Researcher: A phenylalanine juts from a strand in this site on the molybdopterin converting factor small subunit from Actinomycetes. The binder is a nanobody, numbered sequentially rather than by an antibody scheme.

Target: MTVTVRYFAGARAAAGVDTENRDAATLDELVGQIVGDHGEKLERVLTACSFLVDGTTTRDRSLSLAPGTVVDVLPPFAGG

Starting nanobody: QVQLVESGGGLVQPGGSLRLSCAASGFTFIIEIMGWYRQAPGKQRELVARFAEGYPNIYADSVKGRFTISGDNAKNTVYLQMNSLKPEDTAVYYCNAILTNPGGPDVLYAYWGQGTQVTVSS

Computed backbone of the complex, before any changes:
Amino acid sequence: MTVTVRYFAGARAAAGVDTENRDAATLDELVGQIVGDHGEKLERVLTACSFLVDGTTTRDRSLSLAPGTVVDVLPPFAGG
Amino acid sequence: QVQLVESGGGLVQPGGSLRLSCAASGFTFIIEIMGWYRQAPGKQRELVARFAEGYPNIYADSVKGRFTISGDNAKNTVYLQMNSLKPEDTAVYYCNAILTNPGGPDVLYAYWGQGTQVTVSS
């Protein structure tokens, strides 16, 4: 299951790359992979981040990811 | 404060074309994502297209092959070229921008335009 990960703002700086492809079936699995490869700096950003899955915001990490899904990794939105 | 101004809406016959524009202005900001959403009467607002410079565009399935989003980050502007328009494309189209301040915290801000009406009717 290939998904595209795109990093924005502080998440991009923490990951050190703009985009990458991953084989993950759920958002939780995807998060585990990118933390494992990019390390503690990205892990810290992800504790507060939001995800856009094909343009829809989610915080549900058990969400299933279809092949070709685009996941955007974003810092939190103001107002929280 | 950031302001988004949409333009380019109007009335068009089925099969016609329209080009929407959205320009962001205001205090200093960095645009991460811009996009177009639409809302028809009695329906929920839905994604049409999203643009992020340096990344492939994202389109709703209902508009793929007919609509094209493009952007010019130097002008803080995004465009939506709408071809082969259908009556079901009739809606208010809203511009959305997701941005952060340069050198500021890792916090995003979302802004919406006032909307521009697109009507596809014979």

Modeller: That is the target's F8, and the site also includes its C-terminal stretch, L74 to A78. All structures and binding outcomes here are computed, not measured. Each variant is compared with the reference, meaning the best design so far.

Researcher: Is the binder's CDR3 variant L108->V stronger or weaker than the starting design?

Modeller: Stronger, by prediction, so it becomes the reference. Valine gives up leucine's contact with the target's L74, but still packs on P75 and F77 and keeps the backbone hydrogen bonds to P76 and A78. A compact, beta-branched side chain may suit this strand-like pairing.

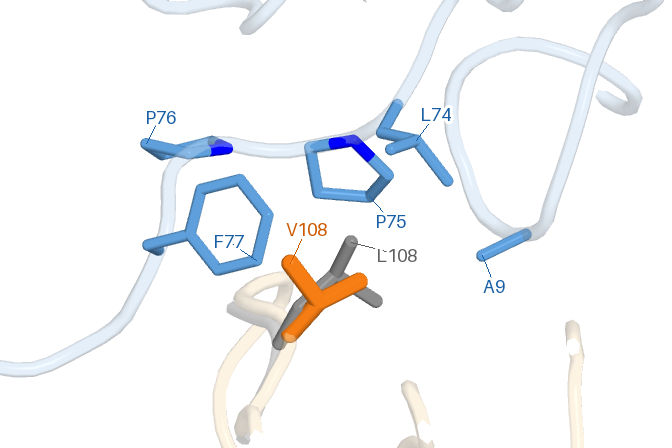
L108->V beside the target's L74, P75 and F77, with the old side chain gray, the new one orange and target residues blue. Throughout, dashed lines are the polar contacts of just the one model drawn; the description keeps to bonds found in a majority of the models.

Researcher: Does E32->M in CDR1 sacrifice binding strength?

Modeller: No, predicted strength is preserved, and the reference stands. Glutamate only grazes the target's F8 and A9 here, whereas methionine packs on F8. The binder's Y55 trades a hydrogen bond to D18 for one to R12, and its D106 leaves P75, so gains and losses may cancel.

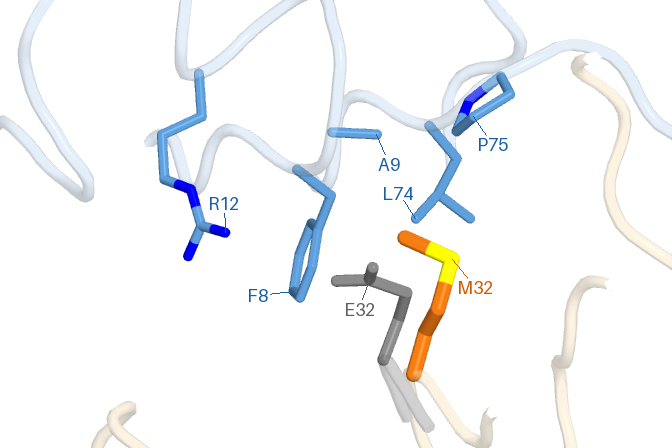
E32->M near the target's F8, A9 and R12.

Researcher: Is the nanobody a worse binder after A110->L in CDR3?

Modeller: No, it is predicted to bind about the same. Both side chains rest on the target's F77, so the extra bulk finds no new partner. The binder's P56 loses its backbone hydrogen bond to R6, and the substitution is not kept.

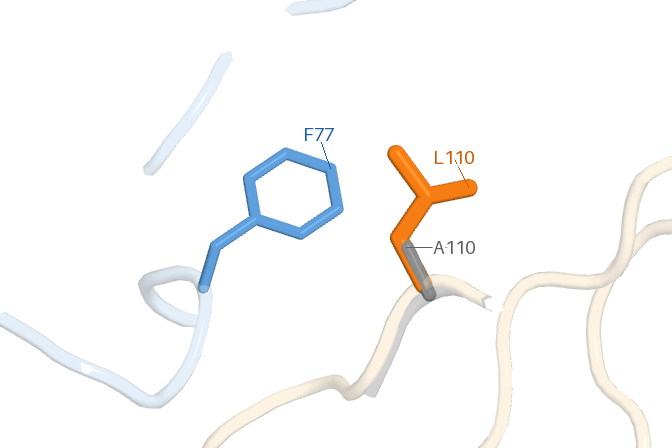
A110->L beside the target's F77.

Researcher: Is the CDR3 variant V107->I stronger or weaker?

Modeller: Neither, it is modelled on par with the reference, which stays. Isoleucine keeps the target's A78 but loses P76, while the binder's D106 gains a hydrogen bond to the backbone of G10.

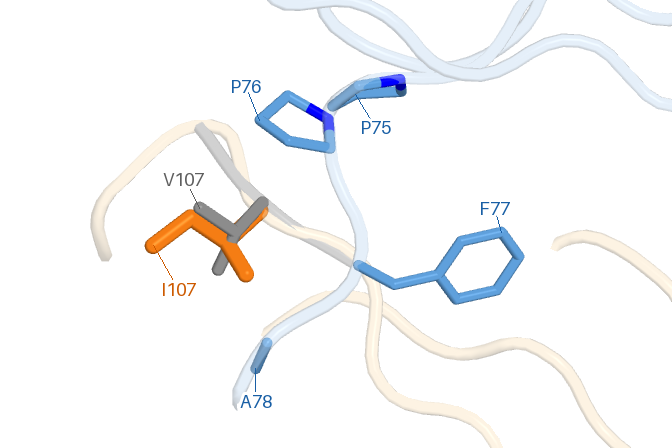
V107->I near the target's P76 and A78.

Researcher: Does V108->Y cost binding strength?

Modeller: Yes, predicted strength falls sharply, so valine stays. Valine fits against the target's P75 and F77, but with tyrosine no reliable bound arrangement emerges. The ring is probably too large for a place where the two backbones pair, consistent with valine also beating leucine.

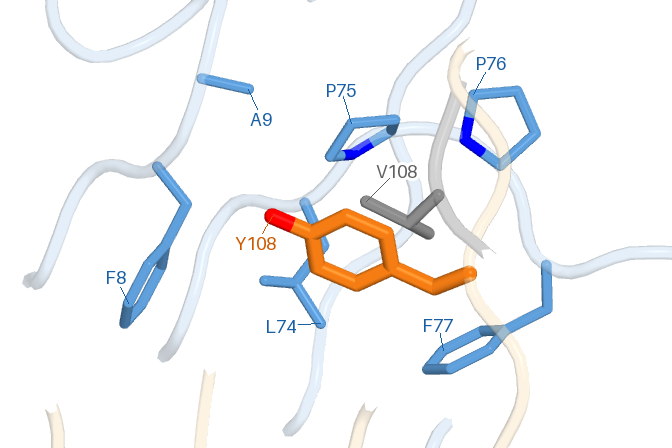
V108->Y near the target's P75, P76 and F77.

Researcher: Does the nanobody bind worse after A110->E?

Modeller: No, about the same in the predictions, and the reference is unchanged. Glutamate touches the target's F77 as alanine does. Its charge may be tolerated because the tip can reach solvent.

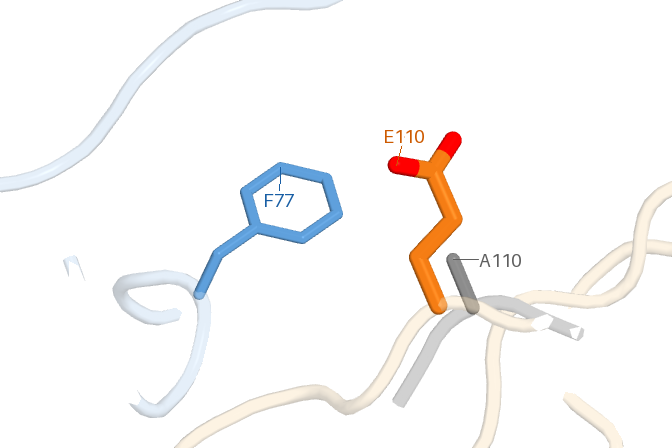
A110->E beside the target's F77.

Researcher: Is I33->M in CDR1 stronger or weaker?

Modeller: Stronger in the predictions, and it is carried forward. Isoleucine contacts only the target's F8, while methionine also reaches L52, D72 and L74. The longer, flexible chain seems to cover this largely hydrophobic sheet surface better. The binder's E32 also packs on A9, and its R50 is no longer close to the like-charged R6.

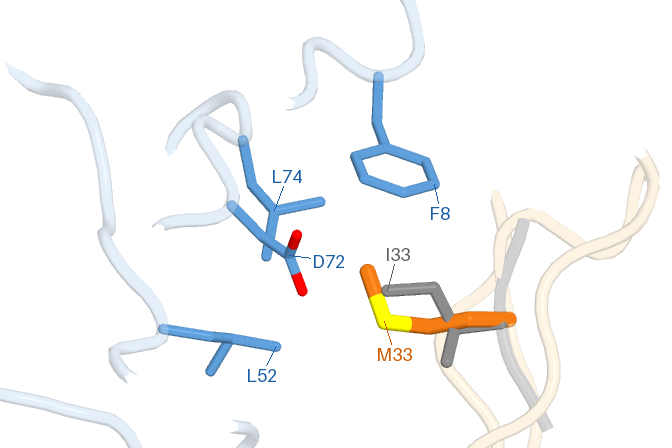
I33->M among the target's F8, L52, D72 and L74.

Researcher: Does A110->M sacrifice strength?

Modeller: No, computed strength holds, without earning it a place in the reference. Methionine, like alanine, touches only the target's F77. Elsewhere the binder's V108 reaches L74, and its R50 forms a salt bridge with D72 but again approaches R6.

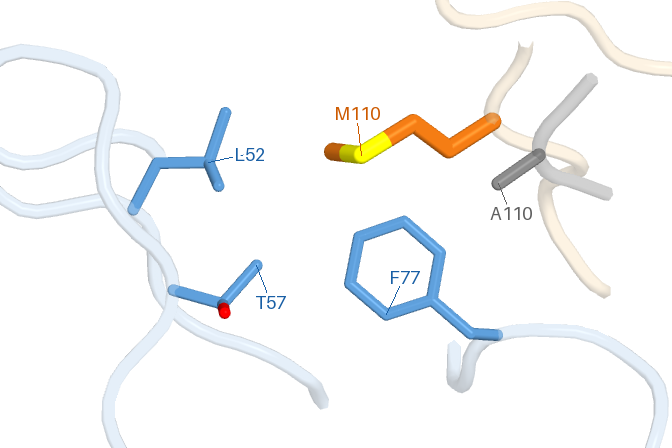
A110->M near the target's F77, L52 and T57.

Researcher: Is binding worse with E32->M, A110->M and the CDR2 substitution P56->E together?

Modeller: No, it is predicted to be better, and all three enter the reference. M32 exchanges glutamate's packing and hydrogen bond at the target's A9 for packing on F8 and P75. E56 keeps the backbone bond to R6, and M110 stays on F77. The binder's M33 loses L52 and D72, and its Y55 loses the bond to D18.

Both methionine substitutions are neutral alone. Glutamate might complement the positive R6, but P56->E never appears alone, so no single substitution can take the credit.

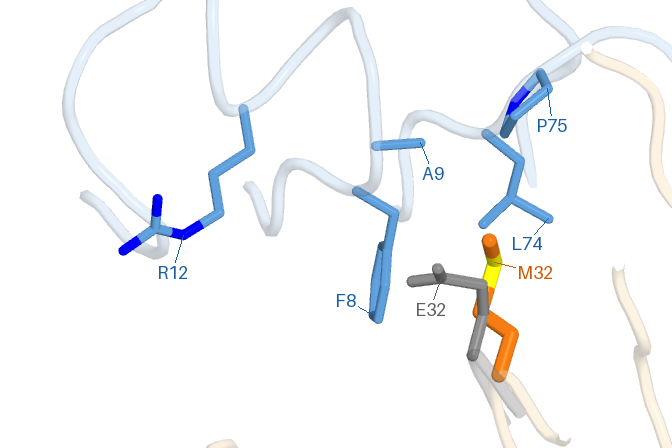
E32->M near the target's F8, A9 and P75.

Researcher: Is R50->H in CDR2 stronger or weaker?

Modeller: Neither, by prediction, so arginine stays. Histidine removes the positive charge beside the target's R6 and only brushes R6, L52, G55 and D72, while the binder's I98 gains L74. Relieving that repulsion is apparently not enough.

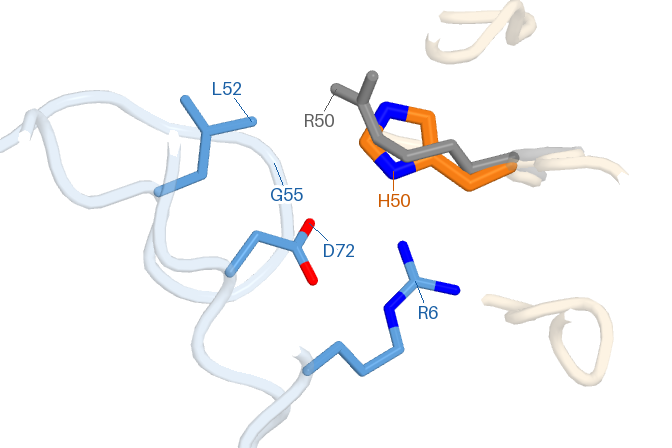
R50->H near the target's R6, L52, G55 and D72.

Researcher: Does F29->L in CDR1 give up any strength?

Modeller: No, predicted strength is maintained, and the reference stands. Neither residue makes lasting contact with the target, though the binder's M32 slips off P75.

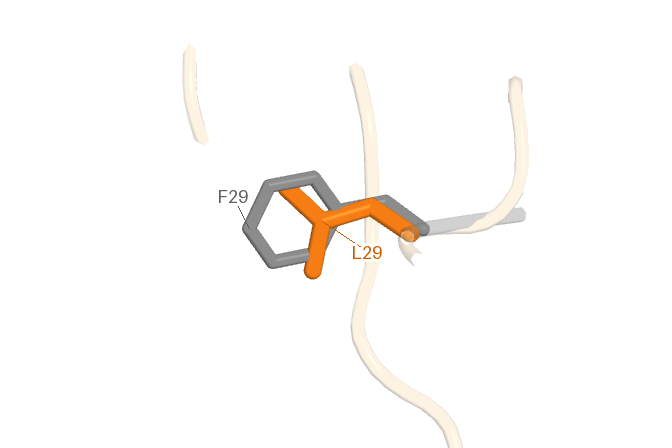
F29->L, with no target residue close enough to draw.

Researcher: Is it a worse binder after Y55->V in CDR2?

Modeller: Yes, far worse in the predictions, so tyrosine is retained. It packs on the target's R6, F8 and D18 and hydrogen-bonds to the backbone of Y7. Valine keeps only R6, presumably lacking both the ring's reach and the hydroxyl.

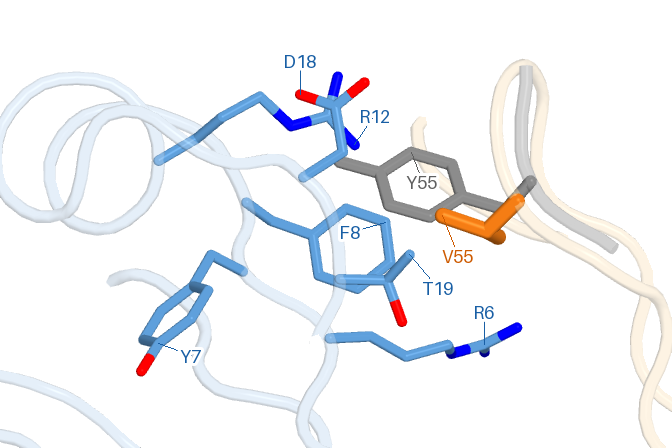
Y55->V near the target's R6, Y7, F8 and D18.

Researcher: Is the CDR3 variant Y109->F stronger or weaker?

Modeller: It is modelled level with the reference and is not adopted. Either ring lies against the target's A78, so this hydroxyl appears dispensable.

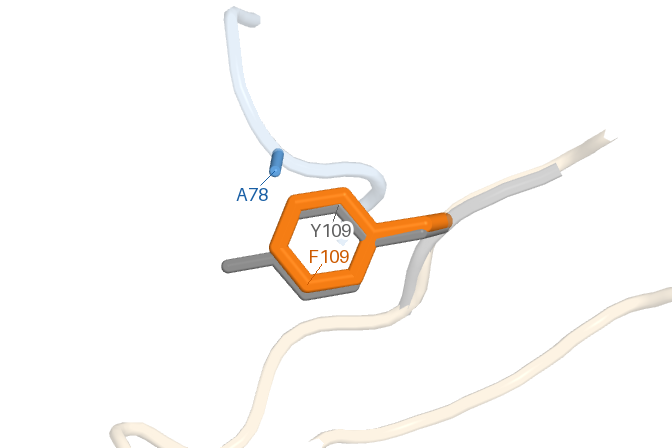
Y109->F beside the target's A78.

Researcher: Does I58->F in CDR2 sacrifice strength?

Modeller: Yes, predicted strength drops, and isoleucine stays. It spans the target's R6 and V70, whereas phenylalanine holds only V70. A rigid, flat ring may fit between them less well than a branched aliphatic chain.

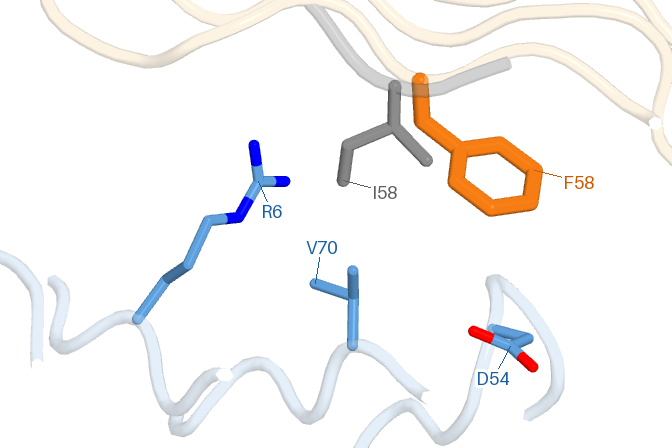
I58->F near the target's R6, D54 and V70.

Researcher: Does it bind worse after V107->L?

Modeller: No, computed binding is much the same, so valine remains. Both pack on the target's P76 and A78, and the binder's I98 picks up L74. As with isoleucine, added bulk brings no evident benefit.

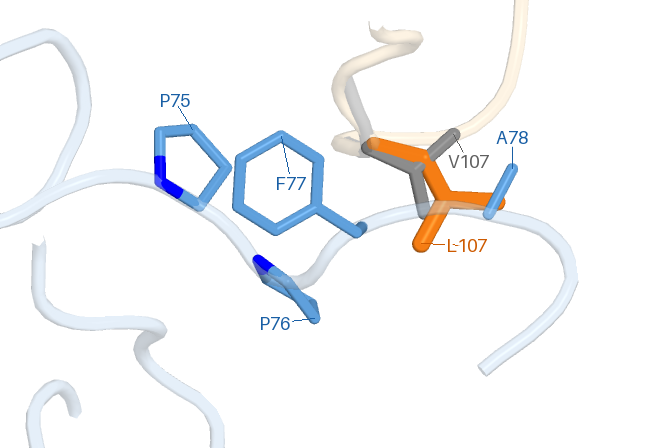
V107->L beside the target's P76 and A78.

Researcher: Is R50->S stronger or weaker?

Modeller: Stronger, by prediction, and it becomes the reference. Serine removes the like charge beside the target's R6 and hardly touches it, while the binder's M33 regains D72. Since histidine also sheds the charge without a gain, small size probably matters too, perhaps letting the surfaces settle together.

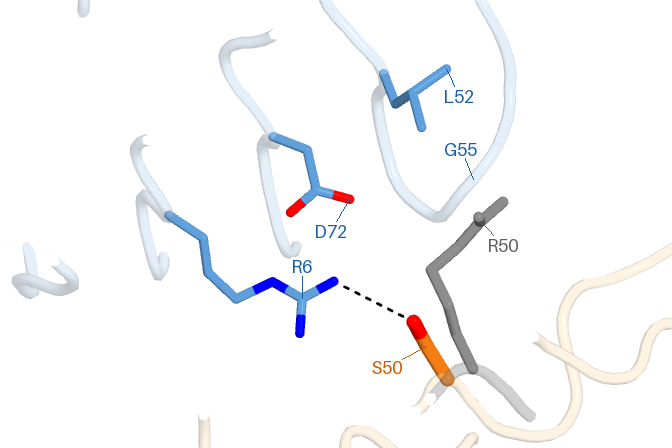
R50->S near the target's R6, L52, G55 and D72.

Researcher: Do S50->Y, Y55->W and I58->Q together sacrifice strength?

Modeller: Yes, the predicted loss is large, and none is kept. Y50 merely skims the target's R6, G55 and D72. W55 keeps tyrosine's packing and adds T19, but loses the hydrogen bond to Y7. Q58 holds V70 and trades R6 for a hydrogen bond to D54, which the binder's framework L47 no longer touches. Losing the Y7 bond echoes Y55->V, but the three effects cannot be separated.

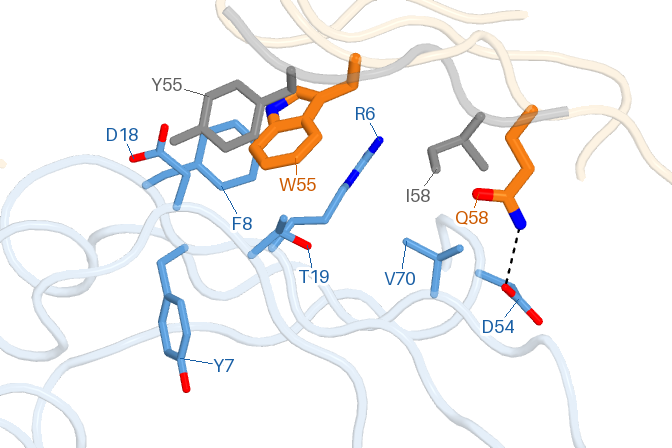
Y55->W and I58->Q near the target's R6, Y7, F8, D54 and V70.

Researcher: Which design is best overall?

Modeller: The one carrying E32->M, I33->M, R50->S, P56->E, L108->V and A110->M. Its predicted binding is far better than the start's, though the modelled interface is only moderately confident.

Final nanobody: QVQLVESGGGLVQPGGSLRLSCAASGFTFIIMMMGWYRQAPGKQRELVASFAEGYENIYADSVKGRFTISGDNAKNTVYLQMNSLKPEDTAVYYCNAILTNPGGPDVVYMYWGQGTQVTVSS

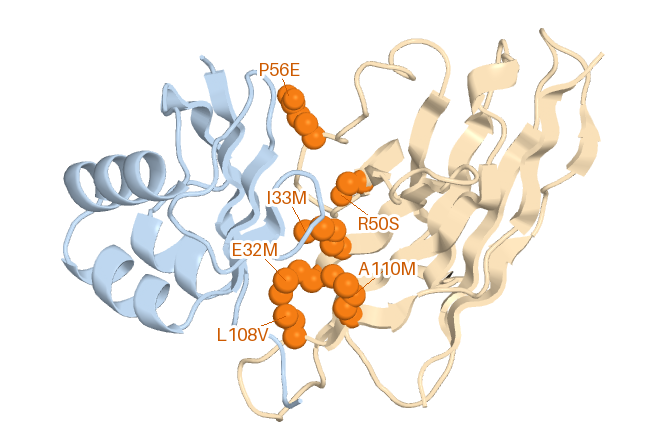
The final complex, with the target pale blue, the binder pale orange and side chains that differ from the start as orange spheres.

Researcher: What does this target want from a binder?

Modeller: The predictions favor hydrophobic cover around the target's F8, supplied by the binder's M32, M33, A52 and Y55. They favor tyrosine at 55, bonded to the backbone of Y7, isoleucine at 58 across R6 and V70, and a small, uncharged residue at 50.

Along the target's P75 to A78, they favor a compact valine at 108 with its backbone pairing intact, supported by I98 on L74 and F77. Binder positions 29, 107, 109 and 110 tolerate the substitutions tried. The things to avoid are aromatic bulk at 108 or 58, a long positive side chain at 50 facing R6, and giving up the tyrosine at 55.